# Reviewing a helical minibinder for Immunity protein 51

A tryptophan on a loop, beside a stretch of strands bearing aromatic and acidic side chains, marked this site on Immunity protein 51 from Isosphaeraceae. All structures and binding outcomes here came from computation, not measurement.

Target sequence, possibly a single domain: MGGEAYFVAPDACPRRSVSDHVQQLTATGYPCREEADEWGHWVVFDGLESTLNFTVEEGVAVFATFEMAVMNDPPELFDAVERAFAEAGWETGPVEEG

Starting binder, 63 residues: MTKRERRRLRGALNQEIRERAQEVPELDRRYLRGEAGPGDLARKEQLIREIRALVAARREVAR

The two are predicted to dock like this:
């Protein structure tokens, strides 16, 4: 069973690029890099299999999805990602319950 | 609006958000497996627009 989360930047939230978010995530102890393609801006965590995808509008990150690779990656990654987005002022929605 | 009505509206918005948000990772997985079809990116972009609008509405209800 995989963990899934989404994150939404409210209109009042400071505008941040994906690079800003990558620096914040790296600071939590999970080195990562941005890889952009036609589908979006992916964040690749060094040595891990969990996926984080950002949607960007005019250089500003506005939405993200995170899928935890529970079989391969440490469960603490999920908490670190949620905390990073909460500290950035993003809203997290219901994950599996209403 | 009463407190009960506000709670019910917020719950309905959360359900609408959850339904859409659950589809986005499925589209991402399809793309990563090389199985994305025509229109899948447009579908993802539409879902995200709808989710953002629903989140904004939820925020107004909390006021």
């Amino acid at each position: 069973m995989g963990g899934e989360a989404y994150f939404v930047a409210p209109d009042a939230c400071p505008r941040r690029s994906v690079s800003d978010h990558v620096q914040q995530l790296t600071a939590t102890g999970y080195p990562c890099r941005e890889e952009a393609d036609e589908w979006g801006h992916w964040v690749v965590f060094d040595g891990l299999e969990s996926t984080l995808n950002f949607t960007v509008e005019e250089g500003v990150a506005v939405f993200a999805t995170f899928e935890m690779a529970v079989m391969n990656d440490p469960p603490e990654l999920f908490d670190a990602v949620e905390r990073a987005f909460a500290e950035a002022g993003w809203e997290t929605g219901p994950v599996e319950e209403g | 609006m009463t407190k009960r009505e506000r709670r019910r509206l917020r719950g309905a918005l959360n359900q609408e958000i959850r339904e859409r948000a659950q589809e986005v990772p499925e589209l991402d997985r399809r793309y990563l497996r090389g199985e994305a079809g025509p229109g899948d990116l447009a579908r993802k972009e539409q879902l995200i627009r709808e989710i953002r609008a629903l989140v904004a509405a939820r925020r107004e209800v909390a006021r």

The binder's two helices met at the loop tryptophan, the target's W39. The first also touched target Y6, W42 and E67, and the second reached target F63, V8 and E91. Each variant was built from, and compared with, the current lead, the best design up to that point.

## A21->R and L41->V

In this binder, A21->R with L41->V was predicted to reduce binding sharply. A21 had rested against the target's Y6, and L41 against its W39. No reliable pose emerged, so neither crowding by arginine nor valine's shorter reach could be established as the cause.

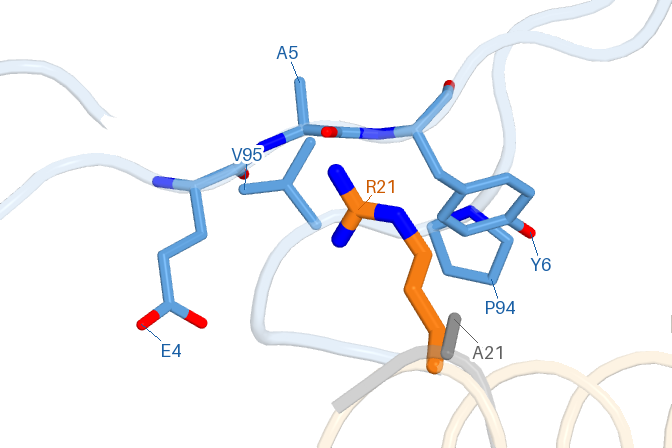
A21->R overlaid on the earlier pose near target E4, Y6 and P94, with the old side chain gray, the new one orange and target residues blue. These views use one predicted model apiece and draw its polar contacts as dashes; the description keeps to bonds found in a majority of the models.

## Y31->E

Carrying Y31->E, the binder was expected to attach far less firmly. The tyrosine had hydrogen-bonded to target D37 and lain against W39 and W42. Glutamate kept no stable contact, and the pose changed. Losing the ring and bringing negative charge toward an aspartate probably both hurt.

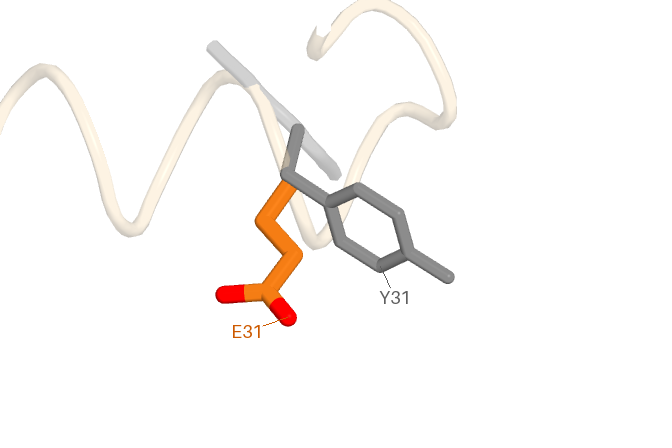
Y31->E with the old binder overlaid on the new pose, and no target residue near enough to draw.

## V24->F and V55->I

The affinity of the V24->F, V55->I variant was estimated to be lower than the current lead's. F24 kept the contact with target T65 and added F63, while I55 still met V8. The binder's R29 stopped packing against target E67, but these changes did not clearly explain the decline.

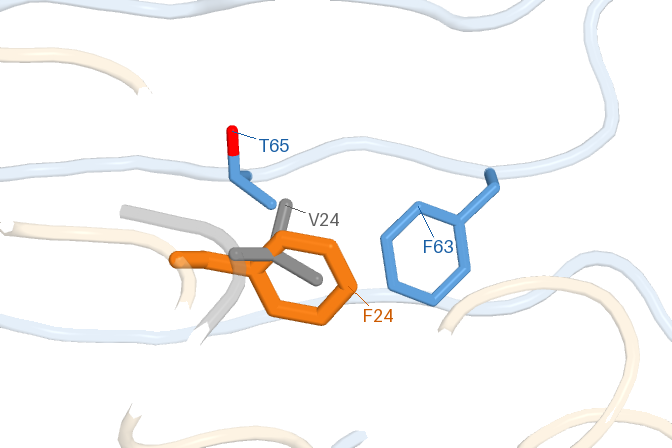
V24->F beside target F63 and T65.

## L32->V and D40->Y

Here L32->V with D40->Y lowered predicted binding. Position 32, on the first helix, still touched the target's W42, and position 40, on the second, still touched W39. The unchanged partners left the cause unclear.

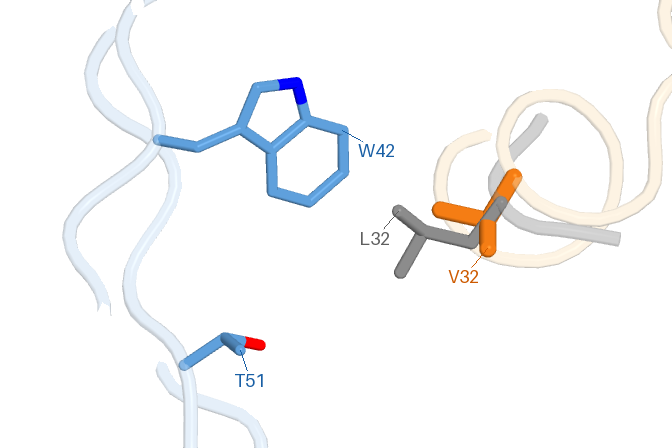
L32->V beside target W42 and T51.

## R59->I

The computed verdict on R59->I was improved binding. Near the end of the second helix, arginine had touched target P10 and formed a salt bridge with E91. Isoleucine packed against both, and the binder's V55 also reached E91. Nonpolar packing apparently outweighed the bridge, perhaps because the binder's R58 already paired with that glutamate. This variant became the current lead.

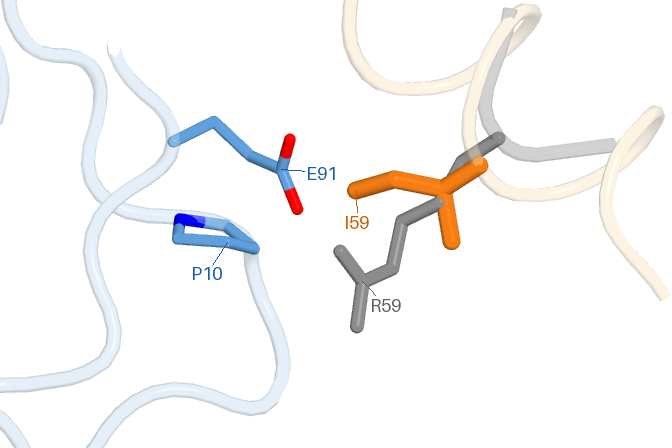
R59->I beside target P10 and E91.

## L32->E, D40->E, R52->M and I59->A

Together, L32->E, D40->E, R52->M and I59->A seemed in the model to hurt binding badly. The original residues had contacted, respectively, the target's W42, W39, E57 and V62, and P10 and E91. Without a dependable pose, the four effects could not be separated.

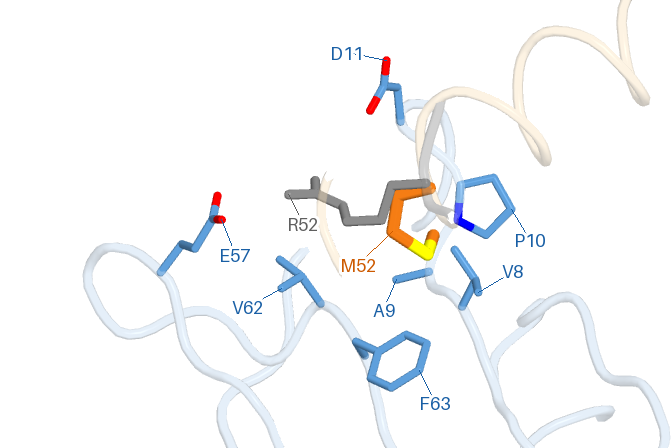
R52->M overlaid on the earlier pose near target V8, E57, V62 and F63.

## D28->Q and Y31->H

In this binder, D28->Q with Y31->H boosted predicted binding. D28 had hydrogen-bonded to target W39 and touched W42. The longer, neutral glutamine lay against both tryptophans and N53, and hydrogen-bonded to T65. H31 gave up tyrosine's packing on target D37, E38 and W42 but hydrogen-bonded to both D37 and W39.

Removing a negative charge near an acidic loop may also have helped, although neither substitution could be credited alone. Both entered the current lead.

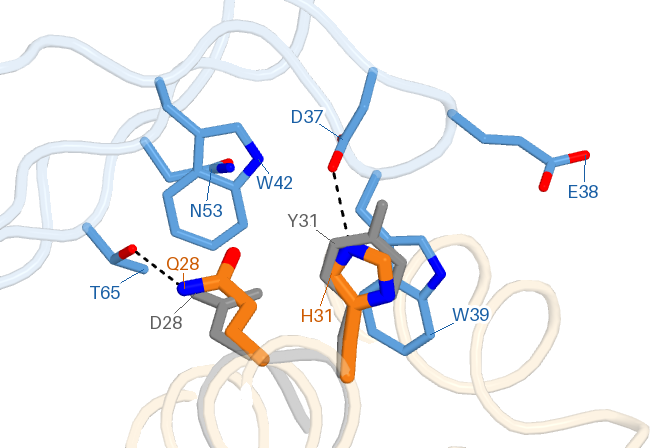
D28->Q and Y31->H among target D37, W39, W42, N53 and T65.

## L41->A and R58->Y

With L41->A and R58->Y, the binder was expected to hold on much less firmly. L41 had packed against target E38 and W39, while R58 had bridged to E91 and hydrogen-bonded to the backbone of T92 and G93. Alanine lacks leucine's reach and tyrosine lacks arginine's charge, but no trustworthy pose showed which mattered.

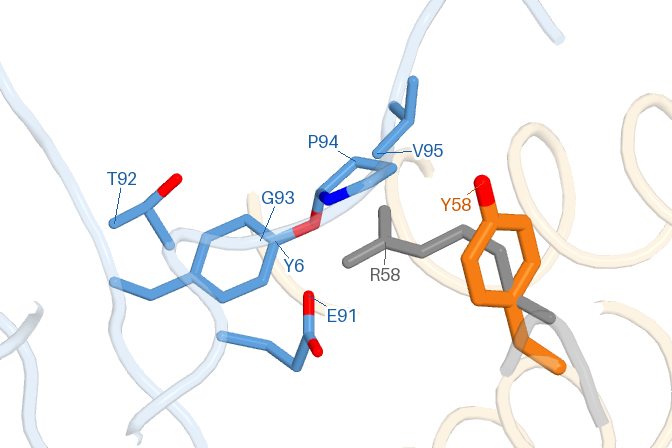
R58->Y near target Y6, E91, T92 and G93.

## E26->M, H31->N, D40->F and L41->I

The variant combining E26->M, H31->N, D40->F and L41->I had an estimated affinity far below the current lead's. Position 26 made no lasting contact either way. The other three still touched target W39, but N31 lost both of histidine's hydrogen bonds and I41 no longer met target E38. A looser grip on this loop plausibly contributed.

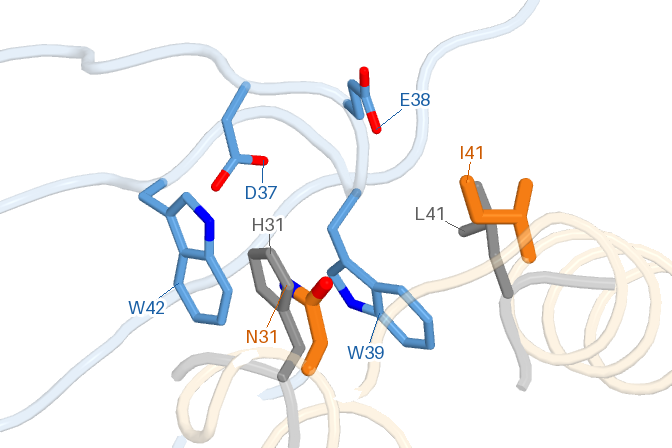
H31->N and L41->I beside target D37, E38, W39 and W42.

## R52->N

Here R52->N lowered computed binding. From the second helix, arginine had formed a salt bridge with target E57 and packed against V62. Asparagine only grazed V8, V62 and F63, and a short polar side chain may have suited those nonpolar neighbors poorly.

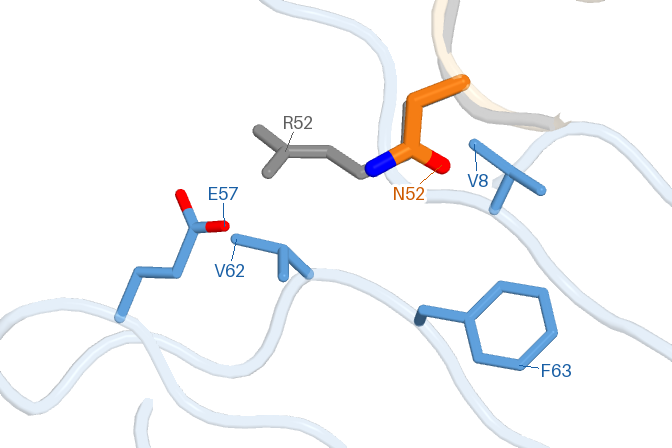
R52->N near target V8, E57, V62 and F63.

## L32->R

The predicted verdict on L32->R was essentially unchanged binding. Arginine preserved the packing on target W42, presumably through its long carbon stem, and added a salt bridge to E67. The binder's N14 lost a hydrogen bond to the backbone of target V95. The current lead kept leucine.

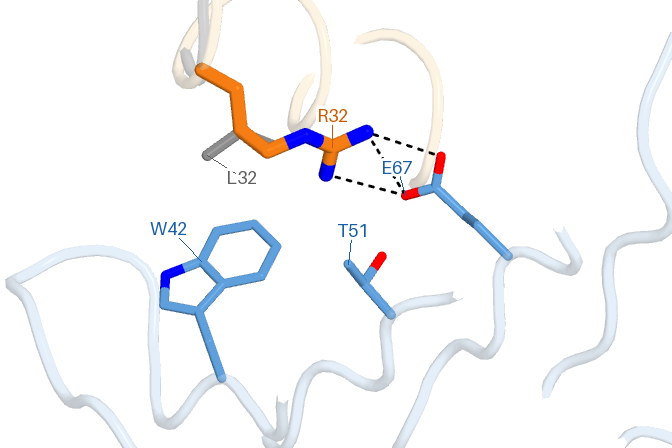
L32->R beside target W42, T51 and E67.

## R52->I

In the model, R52->I seemed to matter little for binding. Like asparagine, isoleucine gave up the bridge to target E57 and only brushed V8, V62 and F63. The bridge therefore looked dispensable, with isoleucine's nonpolar character or better fit to a helix possibly explaining the difference. The current lead retained arginine.

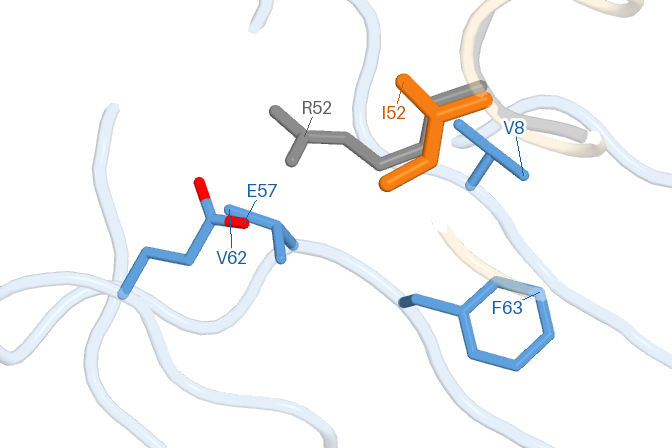
R52->I near target V8, E57, V62 and F63.

## L32->E

In this binder, L32->E alone was predicted to reduce binding severely. The pose shifted, taking position 32 from target W42 to P10, near the like charges of D11 and E91. Since arginine had been tolerated, the problem appeared to be negative charge on an acidic surface. This could also have accounted for the earlier four-substitution variant containing E32.

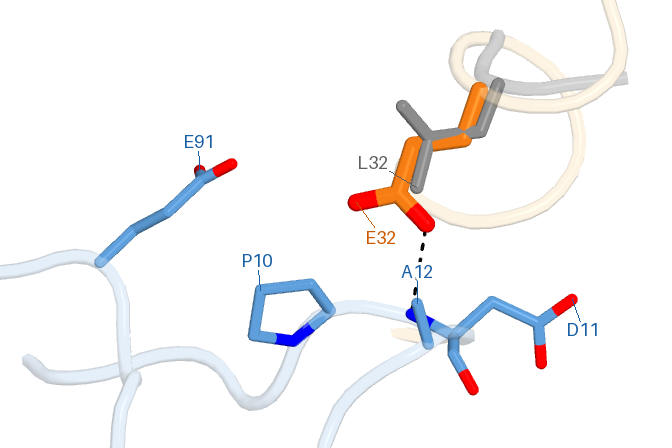
L32->E near target P10, D11 and E91, with the old binder overlaid on the new pose.

## R29->H and R58->Q

Carrying R29->H and R58->Q, the binder was expected to attach less firmly. H29 traded salt bridges with target E4 and E67 for a hydrogen bond to E67. Q58 retained none of arginine's bonds to target E91, T92 and G93. Weaker charge pairing was a likely cause, though each position's share was unknown.

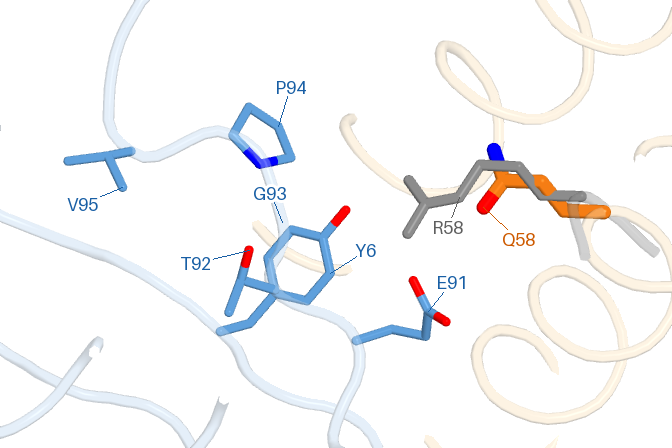
R58->Q near target Y6, E91, T92 and G93.

## R7->F and K44->H

The R7->F, K44->H variant's estimated affinity was close to the current lead's. F7 lost arginine's contact with the target's terminal G98. H44 stayed against target W39 but lost lysine's hydrogen bonds to its backbone and to N53. New contacts from binder Q22 to target V95 and binder R52 to target F63 may have compensated. Neither substitution was kept.

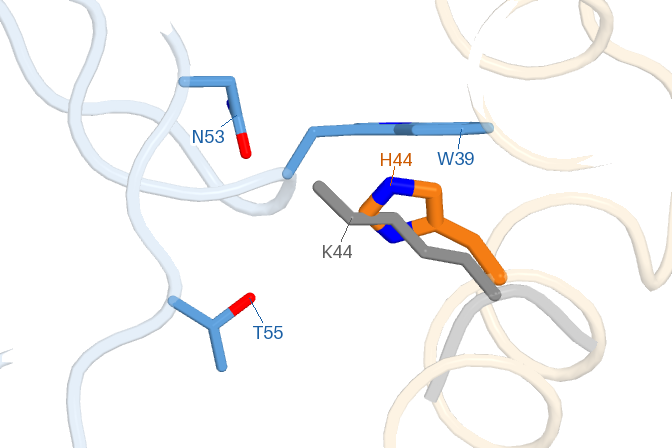
K44->H beside target W39, N53 and T55.

## A21->I, P25->L, E45->K and R52->I

Here A21->I, P25->L, E45->K and R52->I together raised predicted binding. I21 extended alanine's contact with target Y6 to F63. L25 packed against target E4 and T65, where proline had met E4 and E67, and may have steadied the first helix. The binder's R18 gained contacts with target V95, E96 and E97.

Position 45 had no stable contact before or after, though lysine suited the target's negative charge. I52 again made only glancing contact and had changed little alone, suggesting that the gain lay among the other three. All four entered the current lead.

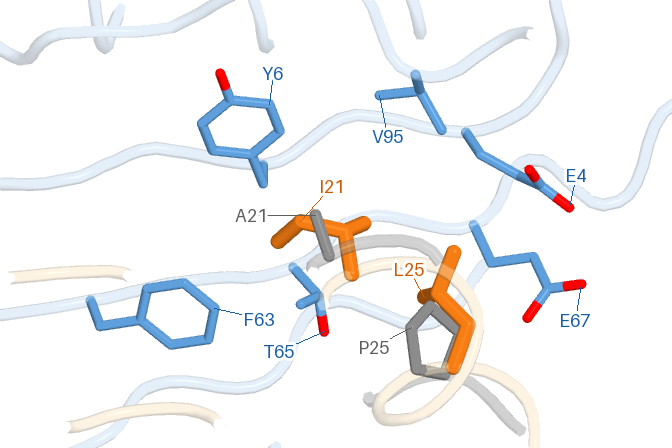
A21->I and P25->L beside target E4, Y6, F63 and T65.

## R29->E and H31->L

The computed verdict on R29->E with H31->L was greatly reduced binding, with no credible pose. Glutamate reversed the charge that had paired with target E4 and E67, and leucine could not supply histidine's hydrogen bonds to D37 and W39. Either might have been responsible.

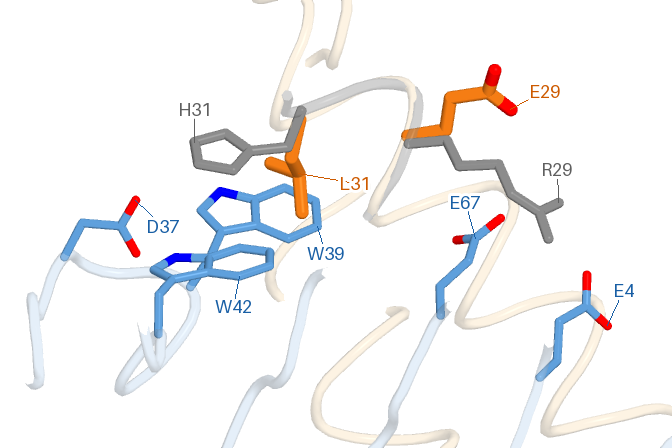
R29->E and H31->L overlaid on the earlier pose near target E4, D37, W39 and E67.

## The overall design and the target's preferences

The best design carried A21->I, P25->L, D28->Q, Y31->H, E45->K, R52->I and R59->I. Its interface was modelled with confidence, and its predicted binding was far better than the starting binder's.

Final sequence: MTKRERRRLRGALNQEIRERIQEVLELQRRHLRGEAGPGDLARKKQLIREIIALVAARIEVAR

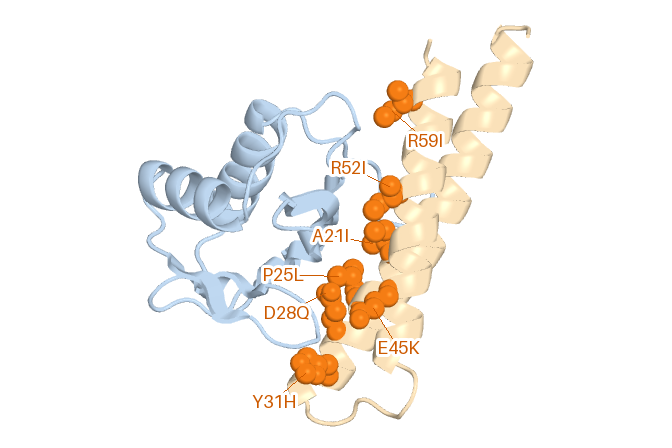
The final complex, with the target pale blue, the binder pale orange and side chains that differ from the start as orange spheres.

The predictions favored surrounding the target's W39 and W42 with both packing and hydrogen bonds: binder Q28 and H31 as a pair, L41 alongside, and leucine or arginine at 32. Across the target's Y6, F63, T65 and V8, they favored aliphatic side chains, with binder I21, L25, I48, I51 and V55 in the best design. Arginines at binder positions 29 and 58 suited the target's E4, E67 and E91, whereas isoleucine served as well as arginine at 52 and better at 59.

The predictions most clearly disfavored glutamate at binder positions 31 and 32, and also asparagine at 52. Replacing R29, L41 or R58 always accompanied weaker predicted binding, although none was changed alone.